The target was the large ribosomal subunit protein uL5 of Thermoplasma volcanium. Its site was a face of β-strands with an adjoining loop, and the binder was a helical miniprotein of 76 residues. All structures and binding outcomes were computed from models of the complex, not measured.

Target sequence: MNQMQEIIIDKVVVNIGVGQAGDRLTKAAKVLEMLTGHKPTQTLAKKSVRDFNIRKRLPIGVKVTLRKDDAVNFLNKALYVKDYKIPDYSFDKHGNAYFGISDYTDFKGMKYDPDIGIFGMDVAIVLKRRGGYRIEKRKIGKKTIPSSIRIKKDEAVEFLEKNFKVSVVR

Starting binder: PPEYARRAARAARRAGYSDQMIADLLRMYQYHVDYFGEDADDVLEDFVQGDPDDDSPEARLVRRFFRILRRVLRNQ

The target's strands presented a largely hydrophobic patch of Val13, Tyr98, Ala124 and Val126, alongside the polar Asn15, Lys63 and Asp122. Its loop carried Asp88, Tyr89, Asp92, Lys93 and His94.

## Mutant 1

Changing the binder's Ala40 to Ile left it no more or less sticky toward the target in the prediction. Neither side chain, in helix 3, made a lasting target contact. The binder settled into a different orientation, which these contacts did not explain, and the starting design was kept.

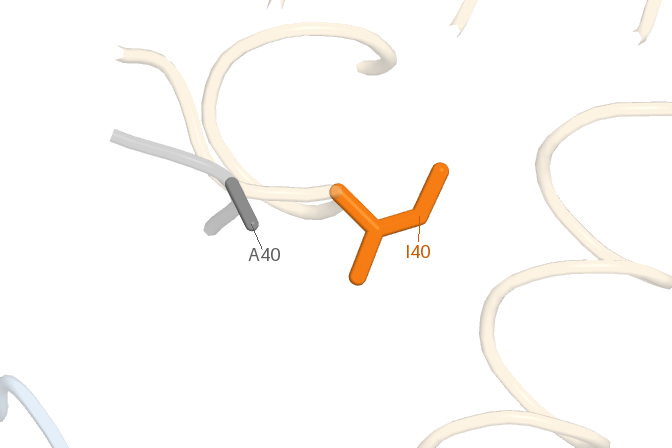
Ala40 to Ile, with the old binder overlaid on the new pose, the old side chain gray and the new orange; no target residue (otherwise blue) is near enough to appear. Only one of the repeated predictions is pictured each time, with dashes for its possible hydrogen bonds; the text goes by what most predictions agree on, which may be fewer bonds.

## Mutant 2

Asp46 to Glu was predicted to be a wash. In helix 3, the longer Glu still lay against target Lys93 and hydrogen-bonded to His94, but lacked Asp's salt bridge and backbone hydrogen bond to Lys93. Those bonds seemed dispensable here. Asp46 stayed.

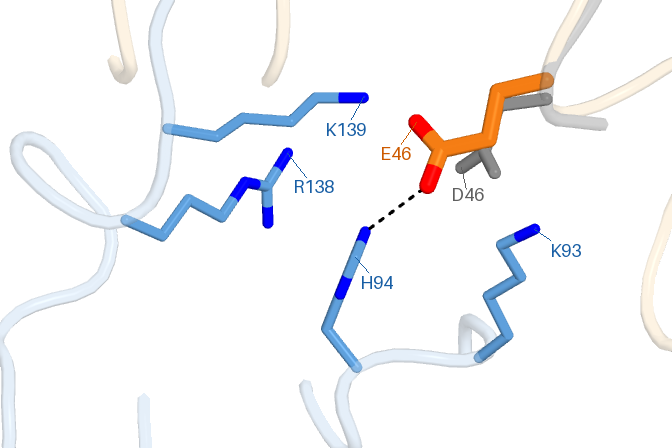
Asp46 to Glu beside target Lys93 and His94.

## Mutant 3

With Tyr31 to Met and Glu58 to Thr, the mutant was a better predicted binder than the starting design. Met31, in helix 2, gave up tyrosine's hydrogen bonds to the target backbone but still rested on Val13, Tyr98 and Ala124. In helix 4, Thr58 replaced a like charge near target Asp88 with a hydrogen bond and also touched Tyr89. A flexible hydrophobic side chain, relief of repulsion, or both may have helped. Both mutations were carried forward.

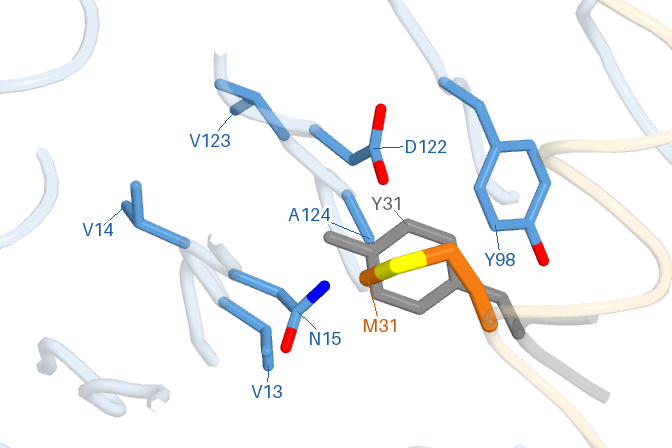
Tyr31 to Met among target Val13, Tyr98, Asp122 and Ala124.

## Mutant 4

For Asp24 to Trp, the computed verdict was far worse. Asp24, in helix 2, had touched and hydrogen-bonded to target Tyr89. The mutant could not be placed reliably, perhaps because a bulky indole did not fit where a short polar group had sat.

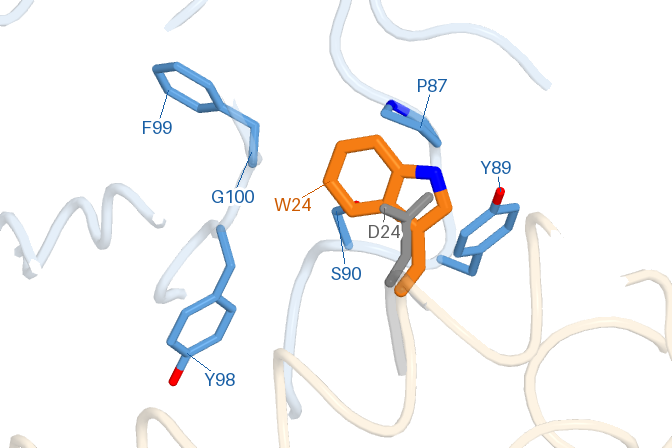
Asp24 to Trp near target Pro87, Tyr89 and Ser90.

## Mutant 5

As a variant of the best design so far, Arg27 to Tyr with Tyr35 to Leu and Gln76 to Glu was a much weaker predicted binder. In helix 2, Arg27 had formed a salt bridge with target Asp122, and Tyr35 a hydrogen bond with target Asn15. The terminal Gln76 had a backbone hydrogen bond to target Arg50. No dependable complex emerged, so removal of the salt bridge was only one possible cause.

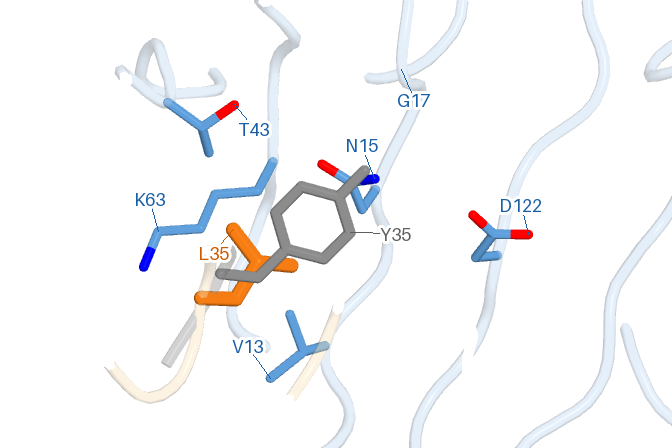
Tyr35 to Leu near target Asn15, Thr43 and Lys63.

## Mutant 6

Tyr35 to Val made the modelled binder much stickier toward the target. Valine gave up the hydrogen bond to target Asn15 and the contact with Thr43, but nestled against Asn15 and Lys63 and kept a backbone hydrogen bond to Lys63. Binder Leu25 now reached target Tyr89, and binder Met31 reached target Asp122, suggesting that the smaller side chain let helix 2 seat more closely. Val35 was adopted.

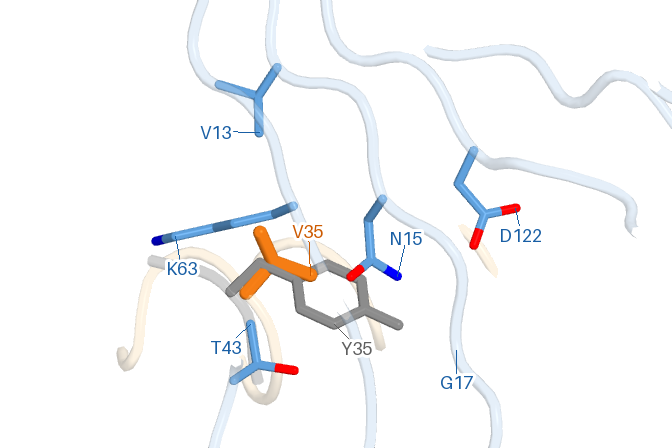
Tyr35 to Val near target Asn15, Thr43 and Lys63.

## Mutant 7

Met21 to Glu, Pro52 to Asp and Thr58 to Glu were together a large predicted setback. Glu21, in helix 2, still touched target Tyr89, but set a charge against its ring. Loop position 52 stayed clear of the target, while Glu58 again brought a negative charge close to target Asp88. Added acidity probably suited this region poorly.

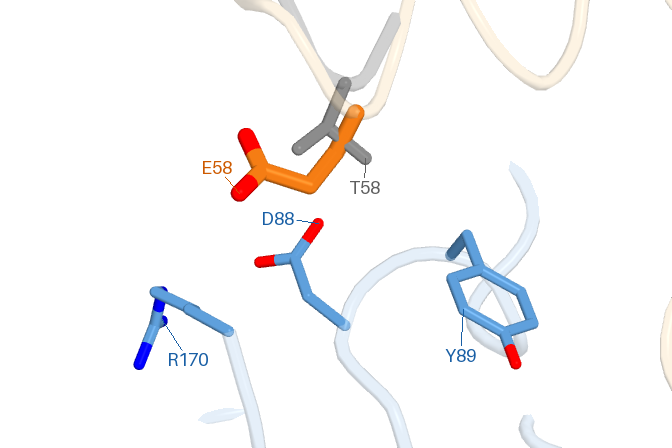
Thr58 to Glu beside target Asp88 and Tyr89.

## Mutant 8

The mutant combining Met31 to Ser, Val35 to Asp and Gly50 to Thr was computed to bind far worse than the best design so far. Its placement was uncertain. Met31 and Val35 had offered nonpolar surface to the target's strands, which Ser and Asp would supply poorly. Threonine may also have strained the loop where Gly50 made a backbone hydrogen bond to target Lys93.

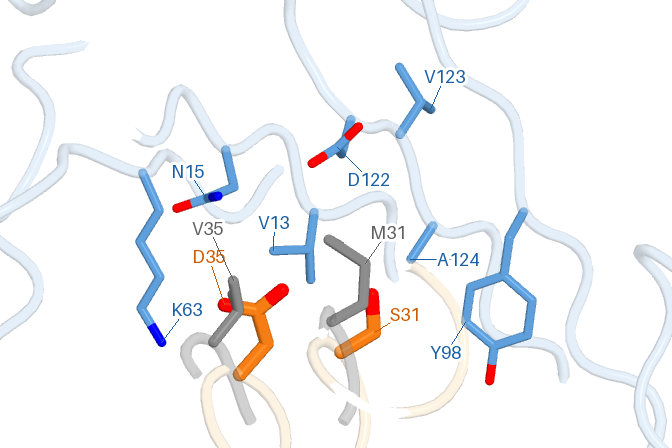
Met31 to Ser and Val35 to Asp near target Asn15, Lys63, Tyr98 and Ala124.

## Mutant 9

For His32 to Arg, Val35 to His and Phe36 to Ser, the prediction was better binding. All lay in helix 2. His32 had hydrogen-bonded to target Asp92 and Tyr98, whereas Arg made a salt bridge with Asp92 and a hydrogen bond to His94. His35 left valine's partners to lie against target Tyr98 and Val126, hydrogen-bonding to Tyr98 and, through backbone, to Lys11. Ser36 lost phenylalanine's contact with target Val13, while binder Asp34 gained a salt bridge with target Lys63. Better charge pairing plausibly contributed, though no single mutation could be credited. All three were carried forward.

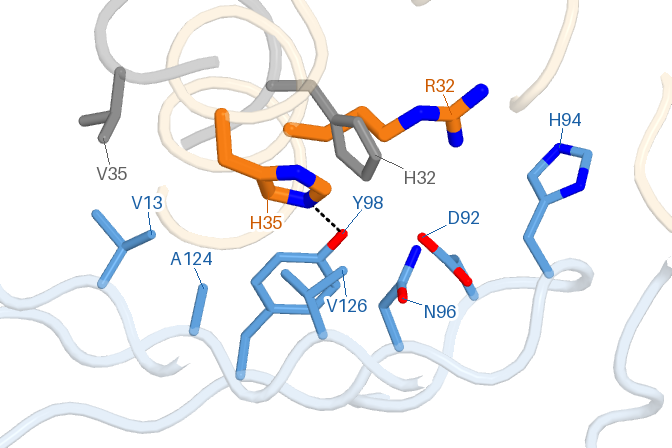
Val35 to His and His32 to Arg near target Asp92, His94, Tyr98 and Val126, with the old binder overlaid on the new pose.

## Mutant 10

Met21 to Tyr with Met31 to Trp gave a much weaker predicted binder. Met21 had leaned on target Tyr89, and Met31 had fitted among target Val13, Tyr98 and Ala124. Rigid rings may have fitted less readily than flexible methionines, but the model was too uncertain to show this.

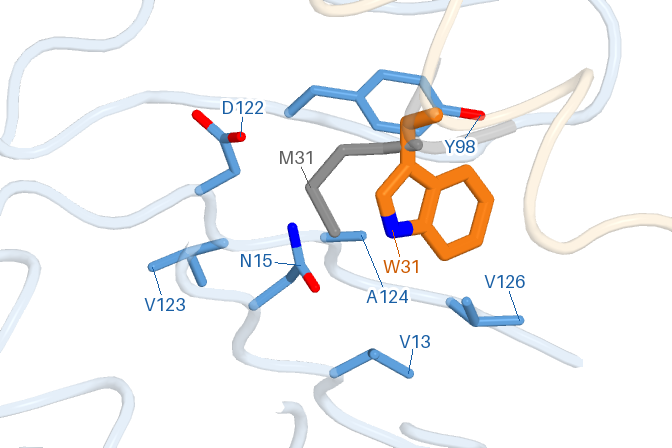
Met31 to Trp among target Val13, Tyr98 and Ala124.

## Mutant 11

Met28 to His, Gly37 to Ile and Asp46 to Glu rendered the binder far less sticky in the prediction. No clear binding arrangement was found. Met28, in helix 2, had lain against target Ser90, Asp92 and Tyr98, whereas the binder's loop residue Gly37 had no regular partner. Since Glu46 had been tolerated earlier, disturbed packing at 28 or lost flexibility at 37 seemed likelier causes.

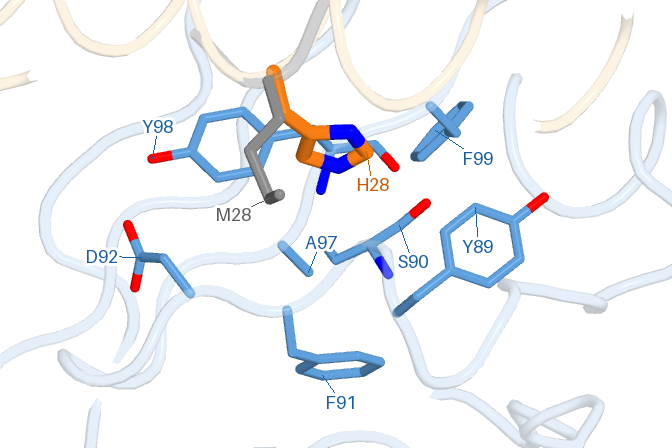
Met28 to His near target Ser90, Asp92 and Tyr98, with the mutant overlaid on the earlier pose.

## Mutant 12

Asp24 to Asn with Arg32 to Asp was expected to be a major setback. The complex was poorly defined. Reversing the charge at 32 would replace the salt bridge to target Asp92 with likely repulsion, and Asn24 may have altered the hydrogen bond to target Tyr89.

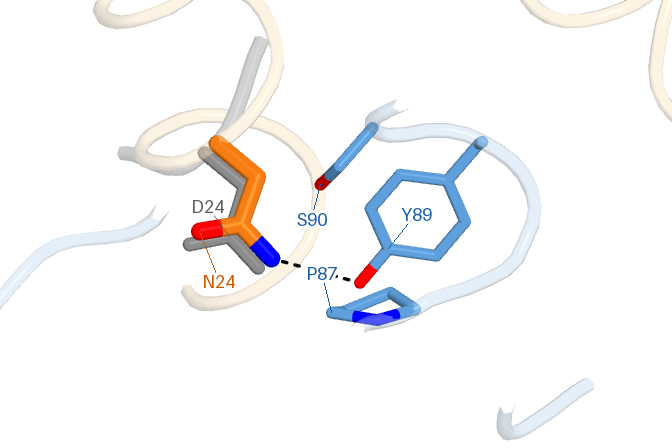
Asp24 to Asn near target Pro87, Tyr89 and Ser90.

## Mutant 13

The Met31 to Phe mutant was a far worse predicted binder than the best design so far. The ring kept most of methionine's partners, but the binder shifted. Its Arg32 parted from target Asp92 and His94, and its Asp34 from target Lys63. A new salt bridge from binder Asp41 to target Arg50 came with binder Arg74 unfavorably near that same residue. The patch apparently accommodated the ring at the expense of neighboring interactions.

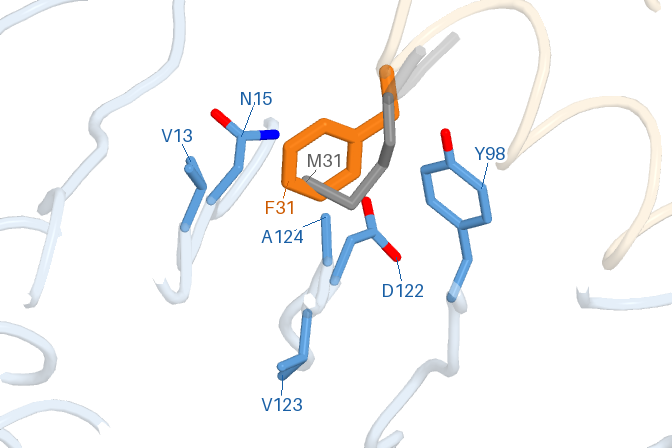
Met31 to Phe among target Val13, Tyr98, Asp122 and Ala124.

## Mutant 14

For Arg32 to Pro with Asp39 to Glu, the computed outcome was far worse. The binder moved, and Pro32 lay against target Asn15, Thr43 and Lys63 instead of pairing with Asp92 and His94. Loop position 39 engaged the target neither before nor after. Proline removed a charge and, lacking a backbone NH, probably disturbed helix 2.

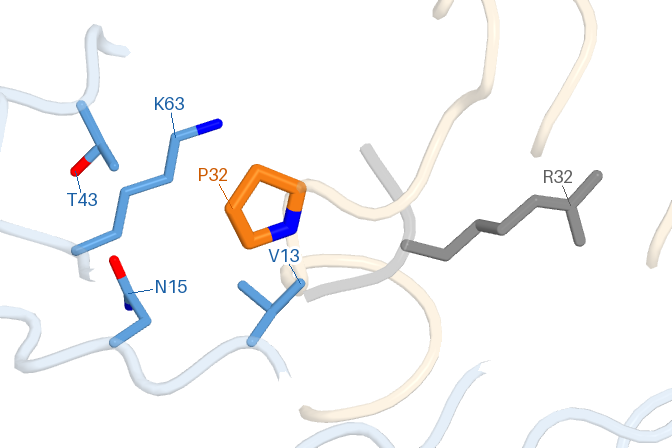
Arg32 to Pro near target Asn15, Thr43 and Lys63, with the old binder overlaid on the new pose.

## Mutant 15

Met21 to Phe with Met28 to Asp was modelled as a much weaker binder. No trustworthy complex resulted. Asp28 would shorten the side chain that had reached target Tyr98 and put an acid beside target Asp92. Phe21 may also have changed the fit against target Tyr89.

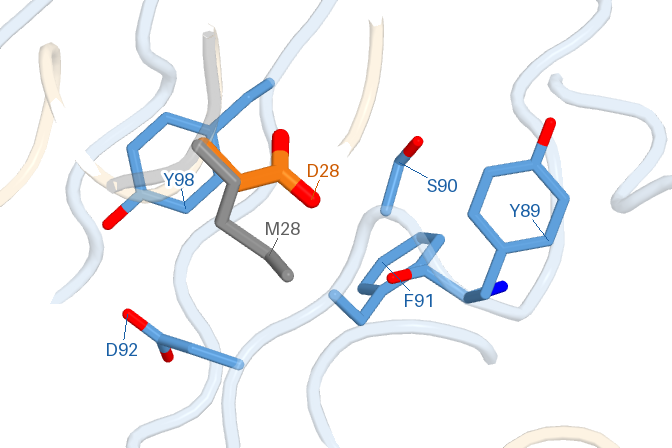
Met28 to Asp near target Ser90, Asp92 and Tyr98, with the mutant overlaid on the earlier pose.

## Mutant 16

Arg27 to Asn with Met31 to Trp left the binder far less sticky in the model. Its position on the target was unresolved. Neutral Asn could not reproduce arginine's salt bridge with target Asp122, and Trp may have crowded the hydrophobic patch.

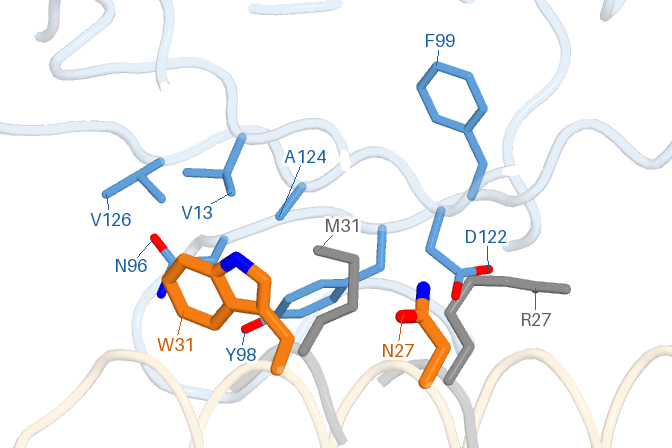
Met31 to Trp and Arg27 to Asn near target Val13, Tyr98, Phe99 and Asp122.

Mutant 9 was the best design overall, predicted to bind far better than the start. It differed from the start by Tyr31 to Met, His32 to Arg, Tyr35 to His, Phe36 to Ser and Glu58 to Thr.

Final binder: PPEYARRAARAARRAGYSDQMIADLLRMYQMRVDHSGEDADDVLEDFVQGDPDDDSPTARLVRRFFRILRRVLRNQ

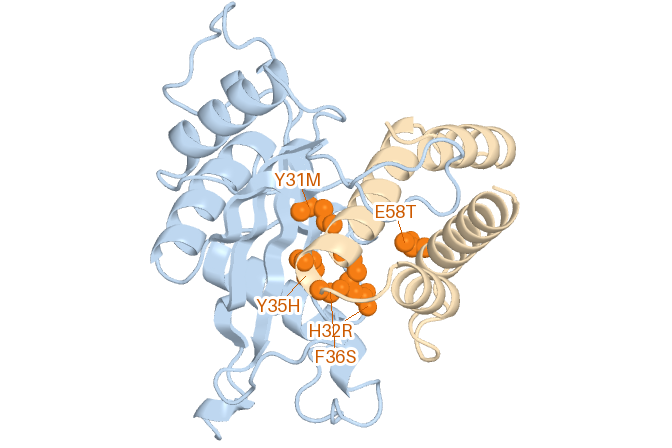
The final complex, with the target pale blue, the binder pale orange and side chains that differ from the start as orange spheres.

The predictions favored an interface carried by helix 2, with flexible, hydrophobic methionines at 28 and 31 against target Tyr98 and its neighbors. Complementary charges surrounded them: binder Arg27, Arg32 and Asp34 paired with target Asp122, Asp92 and Lys63, respectively. Binder Met21, Leu25, Val62, a short polar Asp24 and a neutral Thr58 gathered around target Tyr89. Position 35 did better with Val than Tyr, and His served well alongside Arg32 and Ser36.

The clearest choices to avoid were Trp at 24 and Phe at 31, each tested alone. With less certainty, because mutations came together, the predictions also disfavored new acids facing target Asp88 or Asp92, replacement of Arg27 or Met28, Ser or Trp at 31, and proline within helix 2.